A glutamate, set in a helix among aromatic and aliphatic neighbours, marks the site studied here on a PadR family transcriptional regulator from Bacteroidota. The binder is a 115-residue nanobody. Structures and outcomes alike are computed rather than measured, with each effect judged by comparing modelled interfaces.

The target sequence, possibly one domain of the protein: MKNEFLKNWETQLKKGLLPYFVLRALEGQERYGYELIQHLKDDFNTEVTESTMYPLLTRLQKEELLVSKWIEQPTGIPRKYYYISDHGRANLAEMKKSIDENLTK

The starting nanobody: QVQLVESGGGLVQAGGSLRLSCAASGFDFPVDLFAWYRQAPGKEREWVAAIILDSDETKYADSVKGRFTISRDNAKNTVYLQMNSLKPEDTAVYYCYVRGLFDYWGQGTQVTVSA

Structure prediction before any mutation:
Amino acid sequence: MKNEFLKNWETQLKKGLLPYFVLRALEGQERYGYELIQHLKDDFNTEVTESTMYPLLTRLQKEELLVSKWIEQPTGIPRKYYYISDHGRANLAEMKKSIDENLTK
Amino acid sequence: QVQLVESGGGLVQAGGSLRLSCAASGFDFPVDLFAWYRQAPGKEREWVAAIILDSDETKYADSVKGRFTISRDNAKNTVYLQMNSLKPEDTAVYYCYVRGLFDYWGQGTQVTVSA
């Protein structure tokens, strides 16, 4: 059982890592919004609400680390997919390096 | 708490008109699009109309093009479906649909078009 200090510390740690988790989730394939939230839960044990995720995606898009595209669907209503950009891949590589050098020694 | 409140359904003669409304509330994040779906008895729910909020682009199913118009009022966070030249085959439960990152559905409102 984790005490309150550890729970709070983990919450702050995961908040700081959210951009990294999102870029990691998009590294291998494009995803739409709910897939991103589910992926963070499944692979990074991090539950994120829409009210947190949507502004984060907007910021990352504004910083050109990812792009979004409306993709036509067989049902007729398009779906918005997110893609990591080349700039995003470059930044992700630096984030991985920073984590490896400073946190996992 | 996301809430979608539909109104404006009812009974109407063929050739008549109805206007459906959907008031959306409880979103503390942006939404990407509004849409209307319908489900006739014994049939699968089908898409009818959509409006993409970034661009105000509208899309319609072939069966309703030229007769139905989707629109919105940003000040009231409300989406409308104007249904003209109604046919008995338009009889269905009509559902409001909202997409942020997730999908949200209203409870539905009955539209019945009599011959």

Numbering runs sequentially along each chain and follows no antibody scheme. Each variant makes one swap in the nanobody and is compared with the template, the best design so far. A swap is carried forward only if it improves on the template.

D56, in the binder's CDR2, has no steady contact with the target. Is D56G predicted to make a better or a worse binder?

Prediction: Neither; it stays comparable. The glycine makes no steady contact either, so the interface seems to have little use for this carboxylate.

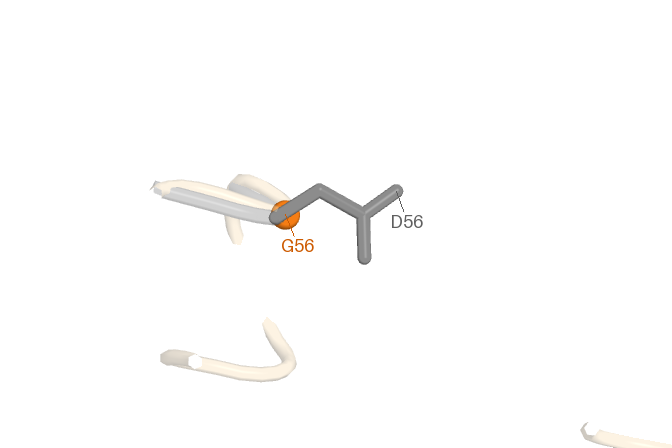
D56G, with no target residue close enough to draw; close-ups show the old side chain in gray, the new one in orange and target residues in blue. Throughout, dashed lines are the polar contacts of just the one model drawn; the discussion ignores those that don't recur across predictions.

L101, in CDR3, packs against target G33, E50, M53, Y54 and L57, and its backbone hydrogen-bonds to E50. Does L101K weaken predicted binding?

Prediction: Yes, greatly. The variant has no reliable docked position. Lysine probably brings its charge into a largely nonpolar pocket, at a cost that the nearby glutamate does not repay.

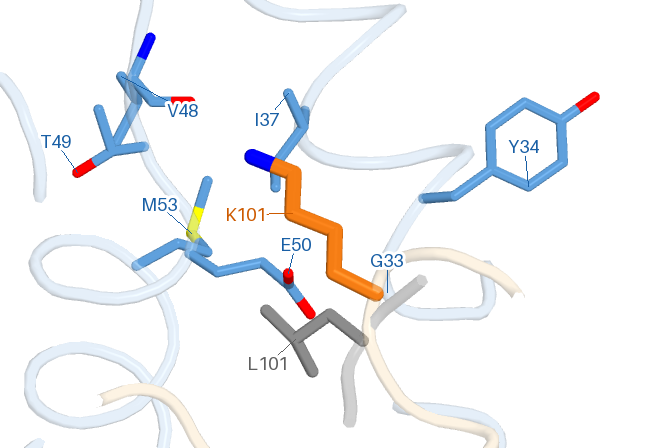
L101K laid onto the template's pose, with target G33, Y34, I37, E50 and M53 among the residues drawn.

The same leucine sits against target M53, Y54 and L57. Good or bad for predicted binding: L101N?

Prediction: Very bad. Again no trustworthy pose emerges. Asparagine is neutral and close to leucine in shape, which suggests that polarity, even without charge, suits this pocket poorly.

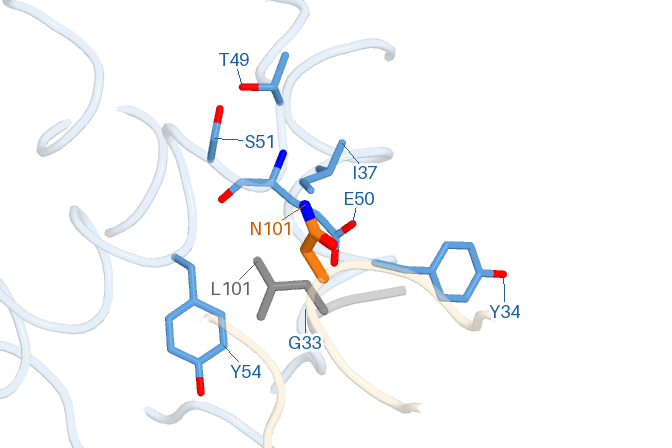
L101N laid onto the template's pose, near target G33, Y34, I37, E50 and Y54.

E57, in the binder's CDR2, makes no lasting contact with the target. Would you expect a better or a worse binder from E57A?

Prediction: About the same. Alanine also stays clear of the target, so trimming this side chain apparently removes nothing the interface needs.

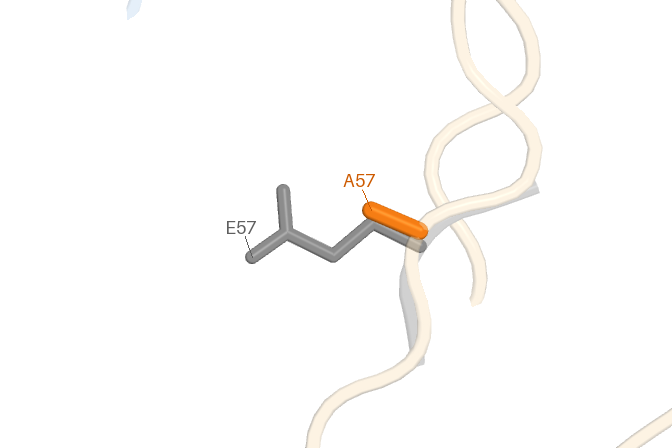
E57A, with no target residue near enough to be shown.

R99, in CDR3, hydrogen-bonds to the backbone of target P78 and lies close to the like charge of target R79. Is R99W expected to make the nanobody a weaker binder?

Prediction: Yes, much weaker. The complex cannot be modelled with confidence. Tryptophan removes the charge, but its rigid rings may be too bulky here, or unable to reach the target backbone as a flexible polar side chain can.

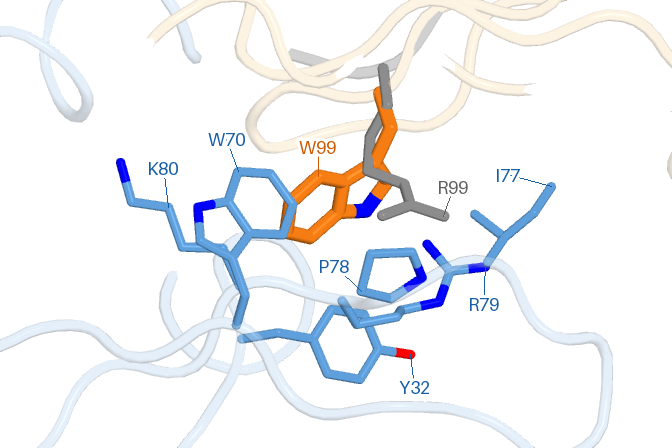
R99W beside target Y32, W70, I77, P78, R79 and K80.

Y104, in CDR3, both packs against target E50 and hydrogen-bonds to it. Good or bad for modelled binding: Y104D?

Prediction: Bad, by a wide margin. No convincing pose is found. Aspartate lacks the ring and the hydroxyl, and its negative charge may also repel the glutamate.

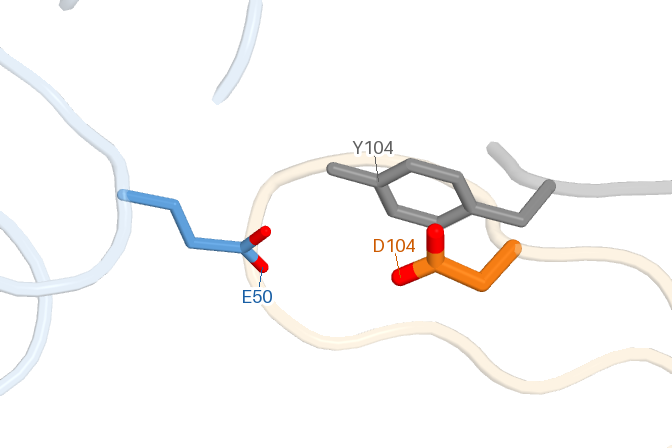
Y104D and target E50.

A35, in the binder's CDR1, only grazes target I77. Does A35D give a better or a worse predicted binder?

Prediction: A far worse one, with no dependable placement on the target. Binder L33, Y37, W47 and A50 all pack around I77, so aspartate probably intrudes on a hydrophobic cradle. A position that hardly touches the target can still have little freedom.

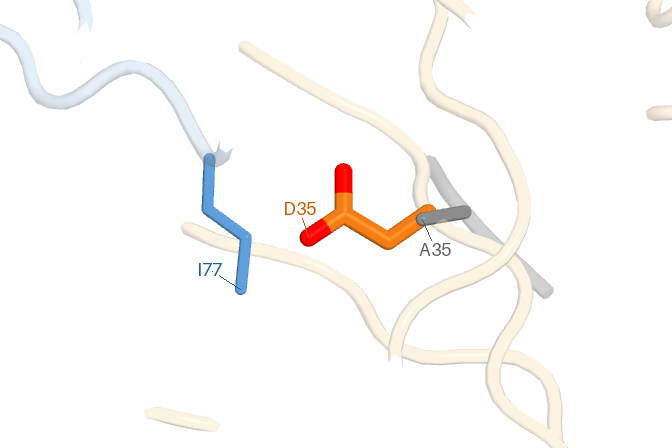
A35D next to target I77.

Binder Y104 offers its ring and hydroxyl to target E50. Does Y104N weaken computed binding?

Prediction: Yes, severely. The pose is again uncertain. Asparagine is uncharged and can donate a hydrogen bond, so repulsion cannot explain both results at this position. The shared loss is more likely tyrosine's reach and packing surface.

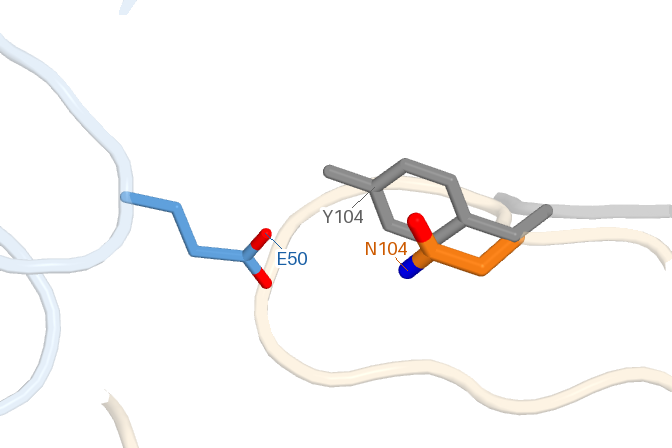
Y104N shown with target E50.

D54, in the binder's CDR2, forms a salt bridge with target K80. Good or bad for predicted binding: D54T?

Prediction: Very bad. Threonine holds no steady contact with the target. The lost charge pairing is the simplest explanation, although a branched residue might also alter the shape of the loop.

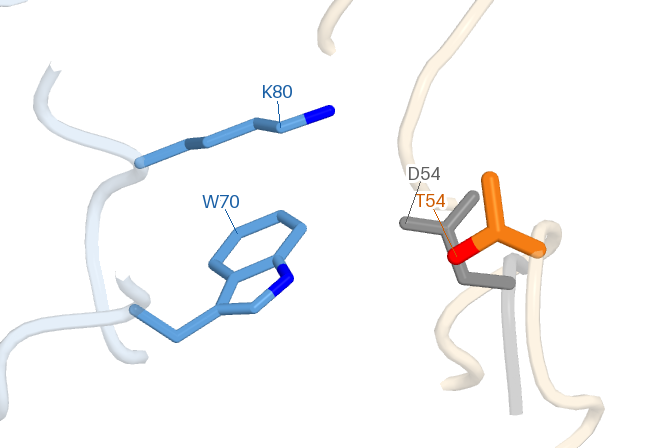
D54T with target W70 and K80.

V31, in CDR1, just brushes target Y54. Is the binder modelled as better or worse with V31I?

Prediction: Neither; the two are comparable. Isoleucine makes no steady contact, so its extra carbon seems to find nothing to pack against. Elsewhere, binder W47 gains a hydrogen bond to the backbone of target T75, without a clear overall benefit.

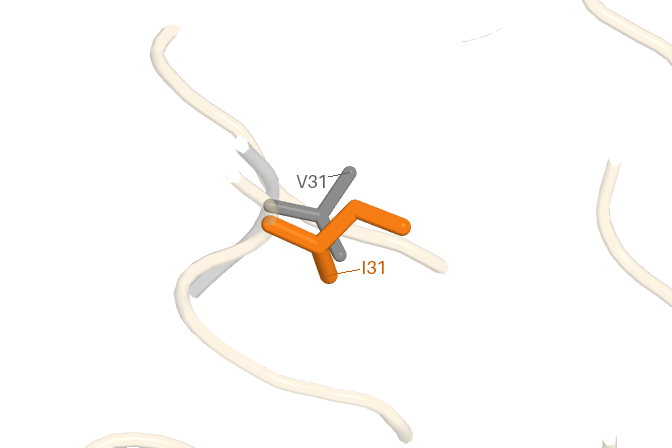
V31I, with no target residue within drawing range.

D103, in CDR3, makes only marginal contact with target R79. Does D103E weaken predicted binding?

Prediction: No, it is essentially unchanged. Glutamate keeps the charge and extends its reach, yet forms no lasting contact. Extra length alone evidently does not secure a salt bridge.

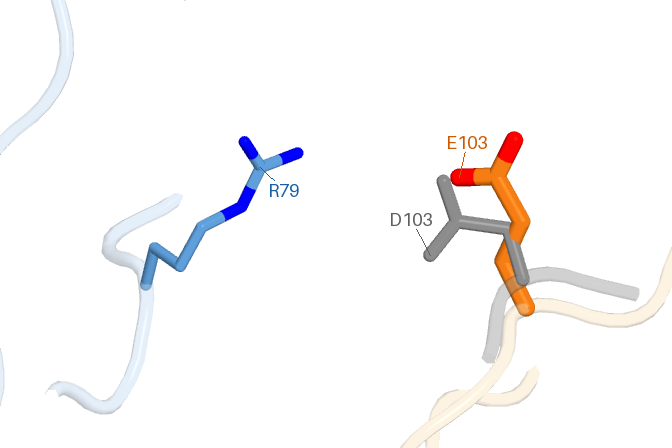
D103E and target R79.

Binder R99 donates a hydrogen bond to the backbone of target P78, with the positive charge of target R79 nearby. Good or bad for modelled binding: R99Q?

Prediction: Good. Glutamine keeps the hydrogen bond to P78 and packs against R79, while binder L33 gains packing on P78. It probably relieves the repulsion while preserving the slim, polar character that tryptophan lacks. R99Q joins the template.

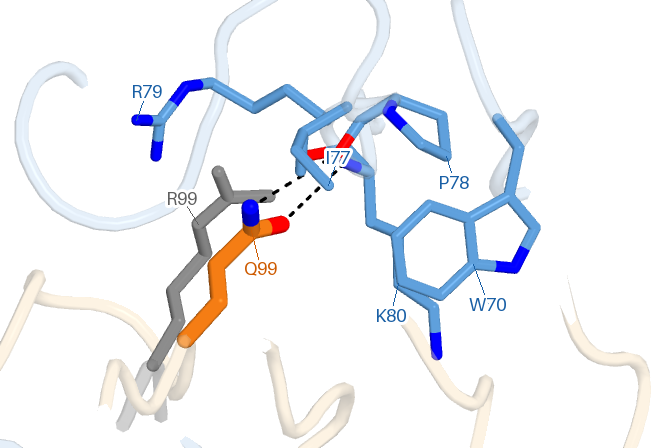
R99Q among target W70, I77, P78, R79 and K80.

L53, in the binder's CDR2, has no persistent contact with the target. Should we expect a better or a worse binder from L53V?

Prediction: Much the same as the R99Q template. Valine is no more engaged than leucine, so this modest change in size seems to pass unnoticed at the interface.

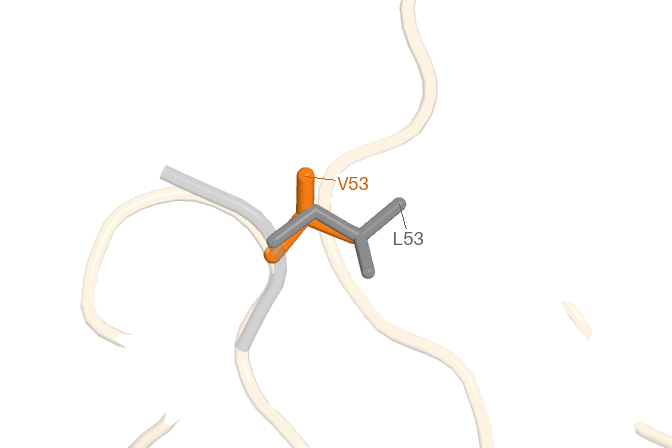
L53V, with no target residue close enough to appear.

G100, in CDR3, is only just in touch with target E50. Is G100S predicted to make the nanobody a weaker binder?

Prediction: No, a stronger one. Serine hydrogen-bonds to E50. The surrounding contacts also shift, as binder F29 gains packing on target Y54, and binder L101 gains target Y82 while losing target I37. The small hydroxyl probably gives the glutamate another partner without crowding it, and replacing glycine may steady the loop. G100S joins R99Q in the template.

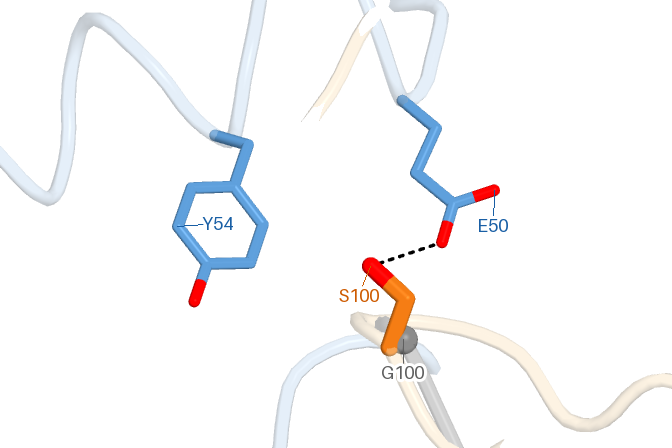
G100S with target E50 and Y54.

In this template, binder L101 packs against target G33, E50, M53, Y54, L57 and Y82, and its backbone hydrogen-bonds to E50 and to the backbone of target Y34. Good or bad for predicted binding: L101R?

Prediction: Very bad. The variant finds no credible pose. As with lysine, a long, charged side chain seems ill suited to this nonpolar pocket, even with E50 alongside.

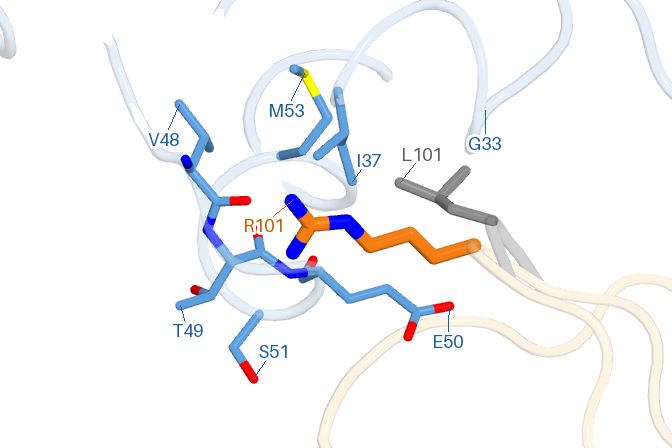
L101R laid onto the template's pose, near target G33, I37, E50, S51 and M53.

Binder L101 occupies the pocket lined by target M53, Y54, L57 and Y82. Does L101Y make a better or a worse binder in the model?

Prediction: A much worse one. Tyrosine keeps leucine's contacts and adds packing on target I37, but CDR1 loses ground. Binder F29 no longer packs on target S51, and binder D32 loses both its hydrogen bond and its packing with target Y54. The larger ring may shift the fit of the neighbouring loop. Taken together, the swaps at 101 suggest that the pocket selects for both nonpolar chemistry and leucine-like size.

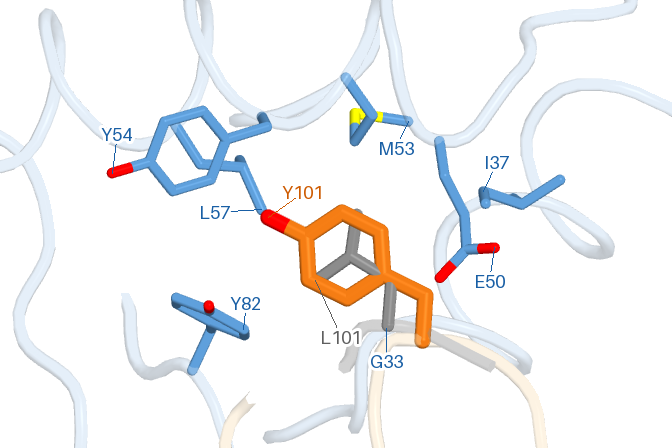
L101Y among target G33, I37, E50, M53, Y54, L57 and Y82.

The best design overall carries R99Q and G100S. Its modelled interface is confident, and it is predicted to be a far better binder than the starting nanobody.

The final sequence: QVQLVESGGGLVQAGGSLRLSCAASGFDFPVDLFAWYRQAPGKEREWVAAIILDSDETKYADSVKGRFTISRDNAKNTVYLQMNSLKPEDTAVYYCYVQSLFDYWGQGTQVTVSA

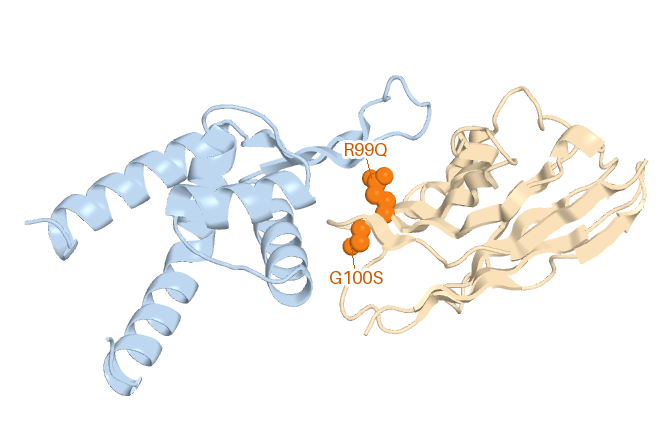
The final complex, with the target in pale blue, the binder in pale orange and the side chains that differ from the start as orange spheres.

On the target's helices, the predictions favor a CDR3 that surrounds E50 with hydrogen bonds and fills the pocket beside it. That means a small hydroxyl at binder position 100, leucine at 101 and tyrosine at 104. Binder F102 packs on target Y34, I37 and E50, while binder F29, P30 and D32 meet target Y54, though no variant tests these residues.

Along the target's strands and loop, the predictions favor a neutral, flexible amide at binder position 99, which in the final model hydrogen-bonds to the backbones of target P78 and K80. Hydrophobic residues at binder 33, 37 and 47 cradle target I77, with alanine preferred to aspartate at binder 35. Binder D32, K59 and D103 form salt bridges with target K80, E72 and R79, respectively. Binder D54 also appears worth keeping, although its own bridge to K80 is not among the final model's contacts.

The swaps tried at binder 31, 53, 56, 57 and 103 make little predicted difference. The changes to avoid are charge, polarity or a large ring at 101, a short polar residue at 104, bulky rings or a positive charge at 99, an acid at 35, and threonine at 54.